Designing an antibody against Caulobacter PilZ

Our target is the pilus assembly protein PilZ from Caulobacter: MQNPGKVLCGVFAWDCIVRDQSDTGLRIQMLSSATPPGGFQLVDLATGYAHDVRVIWQKDRELGLRIIRSHDLRGLAPAALQTAKRIWQAGQGRVSAS

We start from this antibody Fv, with each chain numbered sequentially: VH: EVQLQESGPSLVKPSQTLSLTCSVTGDSIESDYWSWIRKFPGNKLEYMGYINSSHNAYYHPSLKSRISITRDTSKNQHYLQLSSVTTEDTATYYCANNDGDYWGEGTLVTVSA VL: DIVLTQSPATLSVTPGDSVSLSCRASQSVSSWLHWYQQKSHESPRLLIKYADERASGIPSRFSGSGSGTDFTLSINSVETEDFGMYFCQQDFFLPYTFGGGTKLEIK

Predicted complex (target, then binder):
């Protein structure tokens, strides 16, 4: 899979590609040299889900992630997910422009 | 069973470098982030930093000029060095894994003339 | 830095009482809030992860709730082994931070 994504870390949102997903894990590729912390929130811009994840392994720009929780951003989102939802909504404009 | 154990000197003089080792044994925790945390007198906990499997480290900004966290995968160990210590660095030092479910026993380090 | 404010600083109770400990974050940490117990001369022990999930081997009398900025650790029917320090910790924003702790002591 080639889903565009955003890694949310504090005030930063770093671009990535979601390469694989299972029920319990993700594999992503960072599009920059930024190194995420051991846990973060990942927004999948194609699916409209945010995933709370822990890093299992890192190799070059690839990260293997364990999914802790998934949040549906499509529709009403709690206040704690509003930043992730705004990023997802902004990414929908990018997909439409292609 | 995963076990973590801190080792190093219990007494360090001001201006010296504090050096500690965390030894990890048991089931393989192969590609993980490894942390150092310290507890000051008065029960204040401070997260000092981490190192990941690719040798990238993060350091607390207040420590960034004096701290180094490194690892040796062949020995299954990671290390803390804190330079230019003062009595304010007196604390119990712990190592821990990324999930926070495995902690070492802690080692008290006293900085005193 | 995210400040975690724990209250009360000390909570004096009789075994069998039910109690709640508060942790408030200076800004939202989503559900990235964890609770640790630390008894004298021991390492911190993870009790609750991600606001409401009990860690492995933790008795069911411990529970957590909250998200965003307001979090609660509840102990139903305190037992004598539960006395000690309780810390909240966030790892949503670097630097990761701990609360100042709540001491649970016998009345």
């Amino acid at each position: 899979m080639q889903n565009p994504g955003k890694v949310l870390c504090g005030v930063f949102a770093w671009d990535c590609i979601v390469r694989d997903q299972s029920d319990t894990g993700l594999r992503i590729q960072m599009l920059s040299s930024a190194t995420p912390p051991g846990g973060f929130q990942l927004v999948d811009l194609a699916t409209g889900y945010a995933h709370d994840v822990r890093v299992i392994w890192q190799k070059d720009r690839e990260l293997g992630l364990r999914i802790i929780r998934s949040h549906d951003l499509r529709g009403l989102a709690p206040a704690a997910l509003q930043t992730a939802k705004r990023i997802w909504q902004a990414g929908q404009g990018r997909v439409s422009a292609s | 069973e995963v076990q973590l154990q801190e080792s190093g000197p219990s007494l360090v003089k001001p201006s010296q470098t504090l050096s500690l080792t965390c030894s990890v044994t048991g089931d393989s925790i192969e590609s993980d982030y490894w942390s150092w945390i310290r507890k000051f007198p008065g029960n204040k906990l401070e997260y000092m930093g981490y190192i990941n499997s690719s040798h990238n480290a993060y350091y607390h900004p207040s420590l960034k000029s004096r701290i180094s966290i490194t690892r040796d995968t062949s020995k299954n160990q990671h290390y803390l060095q804190l330079s230019s210590v003062t009595t304010e660095d007196t604390a119990t030092y712990y190592c821990a894994n990324n999930d926070g479910d495995y902690w070492g026993e802690g080692t008290l380090v006293t900085v005193s003339a | 830095d995210i400040v975690l404010t724990q209250s009360p600083a000390t909570l004096s109770v009789t075994p069998g009482d039910s109690v709640s400990l508060s942790c408030r974050a200076s800004q939202s940490v989503s559900s990235w809030l964890h609770w640790y117990q630390q008894k004298s001369h021991e390492s911190p022990r993870l009790l609750i992860k991600y606001a409401d999930e009990r860690a492995s081997g933790i008795p069911s009398r411990f529970s957590g709730s909250g998200s965003g900025t307001d979090f609660t650790l509840s102990i139903n029917s305190v037992e004598t082994e539960d006395f000690g320090m309780y810390f909240c910790q966030q790892d949503f924003f670097l630097p990761y931070t701990f609360g100042g702790g709540t001491k649970l002591e016998i009345k």

Every structure and every verdict on binding here comes from computation, not experiment.

We begin with heavy Y33K and light W32F. Heavy Y33 lies against target P37, G38 and V55 and hydrogen-bonds to Q58 and the P36 backbone. Light W32 covers target G39, F40, D52 and R54, with a hydrogen bond to D52. Computed binding goes down sharply, and no reliable complex emerges. Two well-connected rings change at once, so we cannot assign the blame.

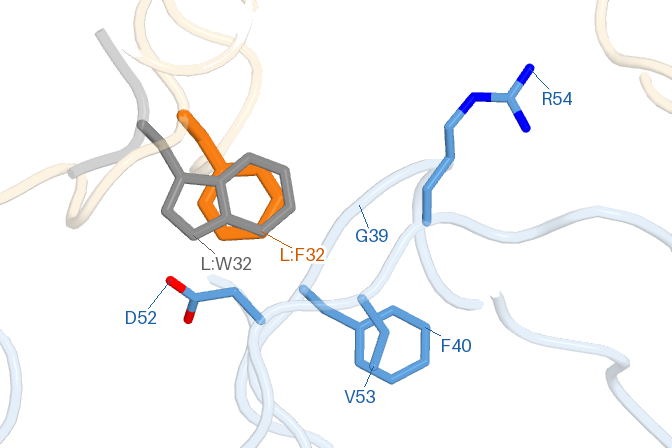
Light W32F beside target G39, F40, D52, V53 and R54, with the old side chain gray, the new one orange and the target blue. Each close-up shows one of several predicted models, with close polar atoms joined by dashes; the text counts only contacts that most of the models share.

Next is heavy S31G, at a CDR-H1 serine resting on target W57. Predicted affinity is essentially unchanged, and we keep the serine. The glycine gives up W57 but makes a backbone hydrogen bond with target Q58. Other contacts come and go, and the trade appears even.

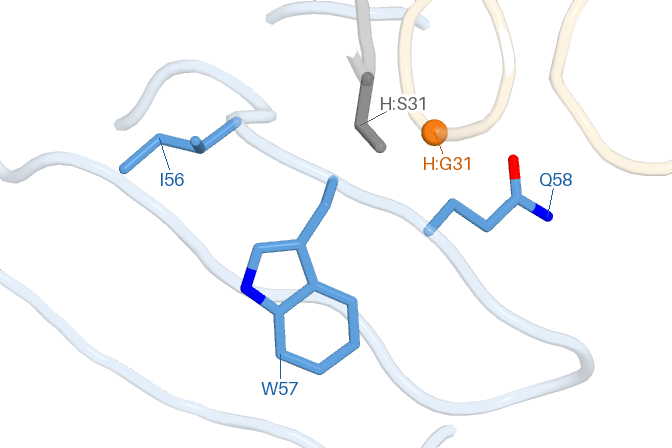
Heavy S31G near target I56, W57 and Q58.

Light L94F enlarges a CDR-L3 leucine that just grazes target P37. The mutation is predicted to be very harmful, leaving no dependable binding arrangement. So faint a contact hardly explains this, though there may be no room for a rigid ring.

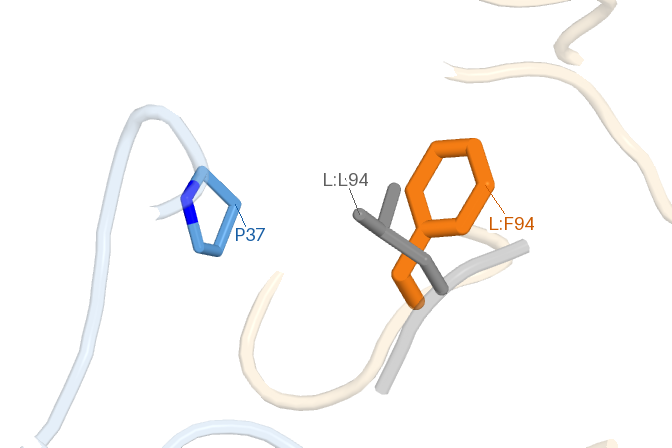
Light L94F beside target P37.

Now we combine heavy S31A with light Y50W and D91Y. Heavy S31 touches target W57, and light D91 forms a salt bridge with target R54. Light Y50 hydrogen-bonds to that same arginine, leans on target I68 and bonds to R69 through its backbone. The design comes out far behind in the prediction, with no trustworthy placement. Replacing two partners of R54 is a plausible cause, but no mutation is isolated.

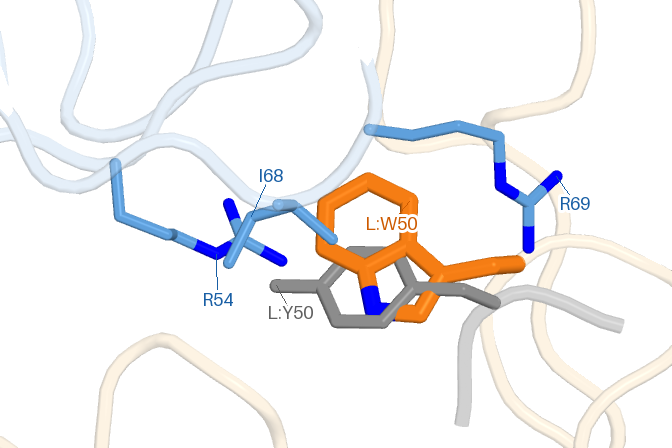
Light Y50W with target R54, I68 and R69.

Take heavy D99W with light F93T and Y96I. Heavy D99, in CDR-H3, forms salt bridges with target R54 and R66. Light F93 touches target G10, and light Y96 brushes target P37, G38 and G39. Predicted affinity decreases steeply, and the complex is too uncertain to read. The lost charge, the added bulk or the missing light-chain rings could each contribute.

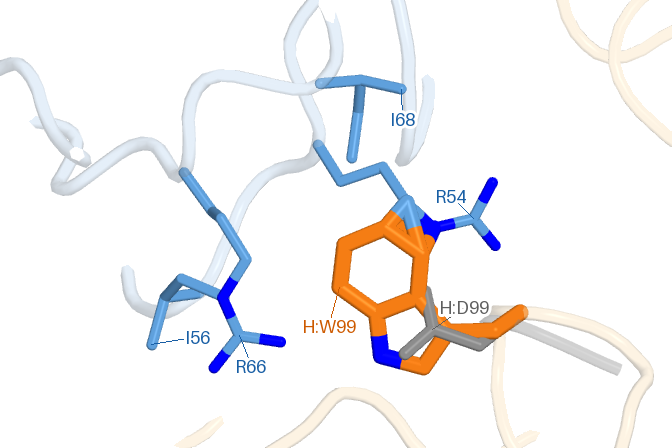
Heavy D99W among target R54, I56, R66 and I68.

Heavy S53G trims a CDR-H2 serine that scarcely reaches target Q58. This is predicted to be helpful and becomes the working design. The glycine backbone hydrogen-bonds to Q58, as do heavy S54 and the heavy S31 backbone, while heavy Y50 bonds to the target P36 backbone. Removing the side chain probably lets the loop settle closer.

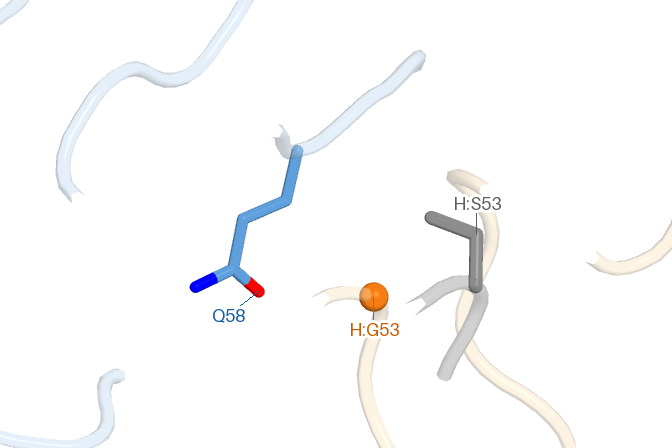
Heavy S53G next to target Q58.

On that background, heavy D99A removes the carboxylate paired with target R54 and R66. The design is predicted to bind much more weakly, and no convincing complex forms. Alanine adds no bulk, so this single mutation suggests that the arginines need their acidic partner.

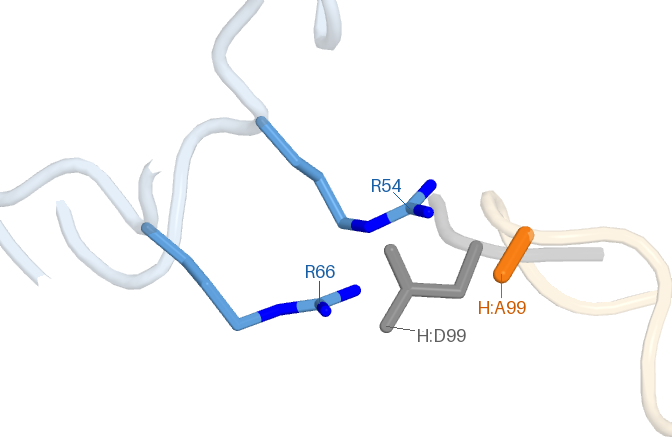
Heavy D99A facing target R54 and R66.

We now pair heavy S54N with light W32F. In the working design, heavy S54 hydrogen-bonds to target Q58 and the D60 backbone, and light W32 lies over target G39, F40 and D52. Computed binding goes up, and we carry both forward. The asparagine keeps the D60 bond and nestles against Q58 and D60. The phenylalanine adds target V53, and light S30 and S31 now hydrogen-bond to target D52, although heavy D99 loses R66. The smaller ring may let CDR-L1 approach, but either mutation could supply the gain. Since W32F is tolerated here, suspicion for our first design shifts toward heavy Y33K.

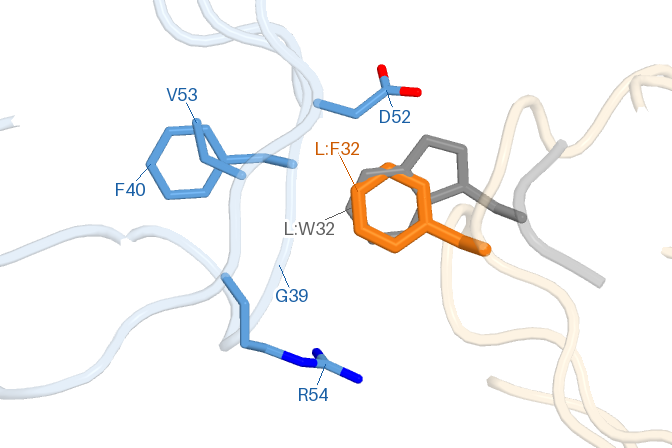
Light W32F against target G39, F40, D52, V53 and R54.

Consider heavy D32I, N52Q and N54M. Heavy D32 skims target V55 and I56, heavy N52 hydrogen-bonds to target Q58, and heavy N54 holds target Q58 and D60. This one comes out behind in the prediction. The isoleucine reaches target V55 and W57 and the glutamine keeps the Q58 bond, but the methionine finds no lasting contact. Heavy S31 and Y33 also lose bonds to the target backbone. The new hydrophobic contact apparently cannot repay those polar losses.

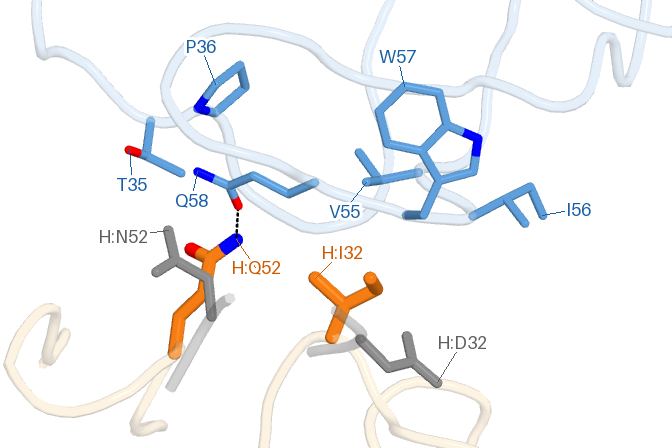
Heavy N52Q and D32I with target T35, P36 and V55 through Q58.

Then come heavy S31Y and D32K with light A51I. Heavy S31 touches target W57 and bonds to Q58 backbone to backbone, heavy D32 grazes target V55 and I56, and light A51 has no consistent contact. The design is predicted to bind more tightly, so all three enter the working design. The tyrosine keeps the backbone bond and lies along target K59, while the lysine and isoleucine only brush target I56 and R69, respectively. Heavy N98 gains a hydrogen bond to target R54 and light S31 engages target D52 further, though heavy N52 loses its Q58 bond. These gains may explain the result, but we cannot apportion the credit.

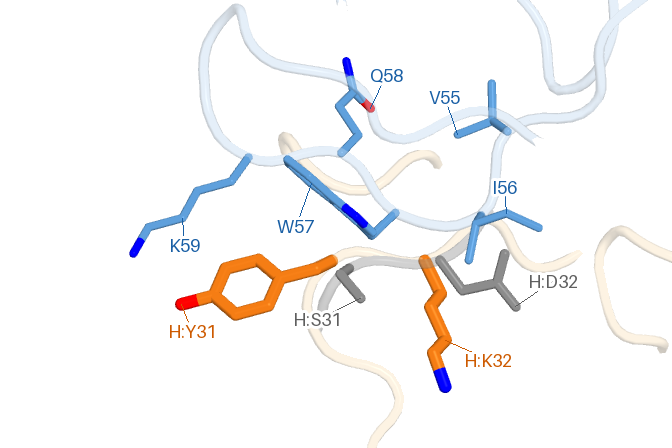
Heavy S31Y and D32K along target V55 through K59.

Heavy Y31F and light D52E alter the ring on target K59 and the acid paired with target R69. Together they are predicted to be harmless, with no clear gain, and the working design stands. The ring stays on K59 and also touches Q58, and the glutamate keeps the salt bridge. Neither the hydroxyl nor the acid's exact length seems critical.

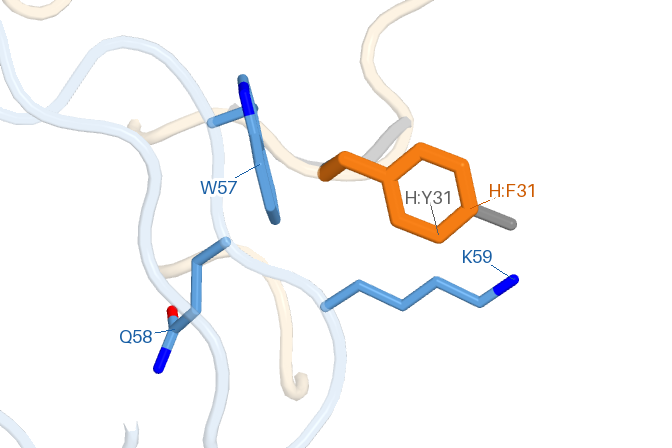
Heavy Y31F near target W57, Q58 and K59.

Light Y96R replaces the tyrosine at the edge of target P37, G38 and G39. Predicted affinity decreases. The arginine still skims the glycines, but despite new contacts elsewhere, heavy N98 loses its bond to target R54 and light F32 leaves target V53. The ring may support neighboring loops more than its slight contact suggests.

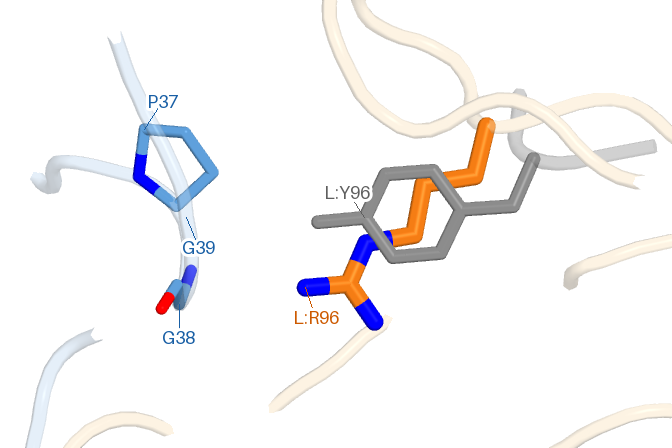
Light Y96R beside target P37, G38 and G39.

Our next design carries heavy G53K and D99R with light F32I. Heavy G53 bonds to target Q58, heavy D99 pairs with target R54, and light F32 covers target G39, F40, D52 and V53. Computed binding goes down a long way, with no credible complex. An arginine facing R54 should repel it, though crowding CDR-H2 or losing the ring could also matter.

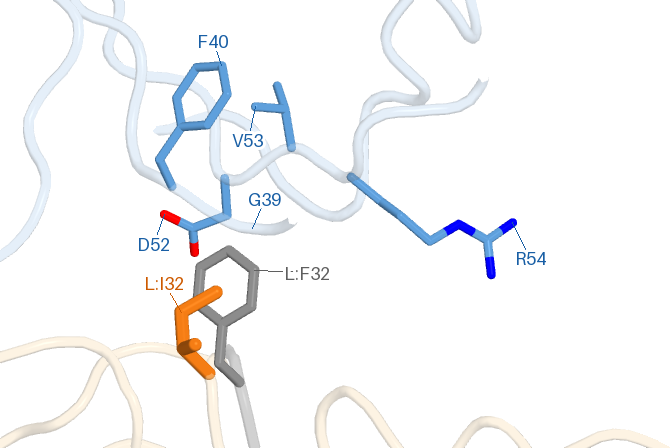
Light F32I with target G39, F40, D52, V53 and R54.

Here we try heavy K32Y with light Y50H and Y96M. Heavy K32 brushes target I56, light Y50 engages target R54, I68 and R69, and light Y96 grazes target P37 through G39. The combination is predicted to be harmful. The new tyrosine makes only glancing contact, and the methionine nothing steady. The histidine still touches R54 and I68 but lacks the hydrogen bonds to R54 and R69, while heavy N54 and N98 lose bonds to the target backbone. The thinner polar network is a likely cause.

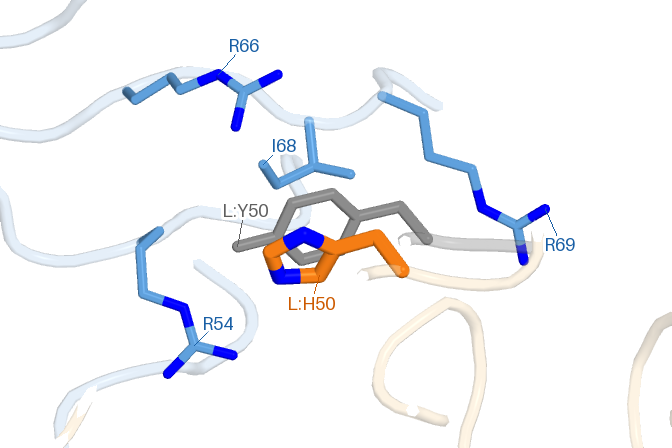
Light Y50H among target R54, R66, I68 and R69.

Heavy D99S and light F32V shrink the acid on target R54 and the ring over target G39, F40, D52 and V53. The design falls far behind in the prediction. The serine makes no stable contact, and the valine merely brushes R54. A salt bridge and a broad contact surface vanish together, and both losses probably count.

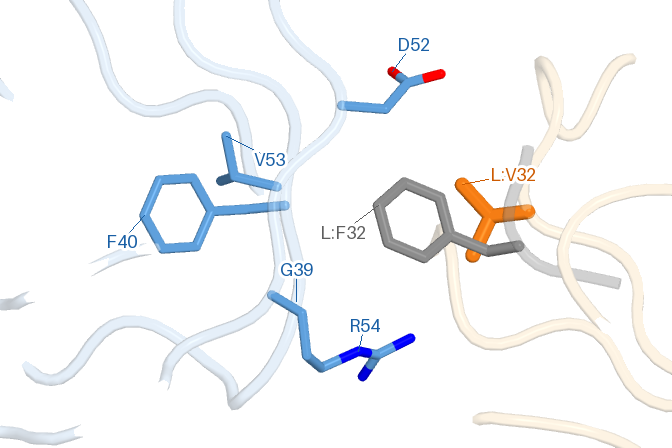
Light F32V near target G39, F40, D52, V53 and R54.

Now take heavy Y33F and light Y50D. Heavy Y33 hydrogen-bonds to target Q58 and the P36 backbone, while light Y50 lies against target R54 and I68 and bonds to R54 and R69. The design is predicted to bind more weakly. The phenylalanine still contacts target P37, G38, V55 and Q58 but cannot make the hydrogen bonds. The aspartate gains salt bridges with target R54 and R66, yet heavy N98 loses its R54 bond. Extra charge pairs apparently do not make up for what the two tyrosines provide.

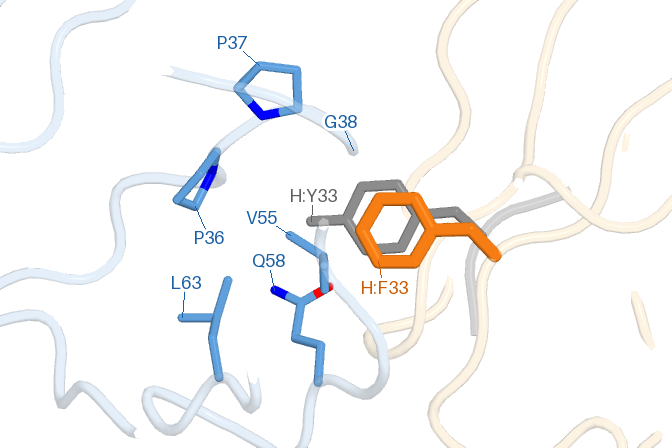
Heavy Y33F with target P36, P37, G38, V55, Q58 and L63.

The best design overall carries heavy S31Y, D32K, S53G and S54N with light W32F and A51I. It comes out far ahead of the start in the prediction, with a confidently modelled interface: VH: EVQLQESGPSLVKPSQTLSLTCSVTGDSIEYKYWSWIRKFPGNKLEYMGYINGNHNAYYHPSLKSRISITRDTSKNQHYLQLSSVTTEDTATYYCANNDGDYWGEGTLVTVSA VL: DIVLTQSPATLSVTPGDSVSLSCRASQSVSSFLHWYQQKSHESPRLLIKYIDERASGIPSRFSGSGSGTDFTLSINSVETEDFGMYFCQQDFFLPYTFGGGTKLEIK

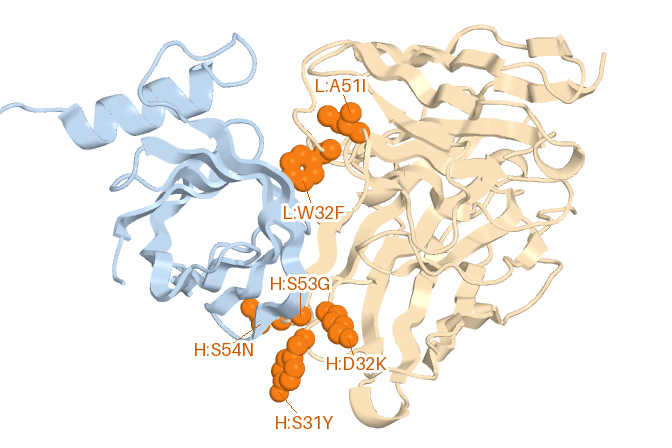
The final complex, with the target pale blue, the binder pale orange and the mutated side chains as orange spheres.

So what does PilZ want? The predictions favor acids facing its arginines: heavy D99 and light D91 at R54, light E53 at R66, and aspartate or glutamate at light 52 for R69. They favor tyrosine at heavy 33 and light 50, where a ring and a hydroxyl both find partners, and an aromatic at light 32 over target G39 and F40. Around target Q58 through D60, they favor glycine at heavy 53, a small polar residue such as asparagine at heavy 54, and tyrosine or phenylalanine at heavy 31.

The clearest things to avoid, each tested alone, are stripping the acid from heavy 99, putting phenylalanine at light 94 and putting arginine at light 96. Lysine at heavy 33 and aliphatic residues at light 32 also look unfavorable in the predictions, though we see them only alongside other mutations.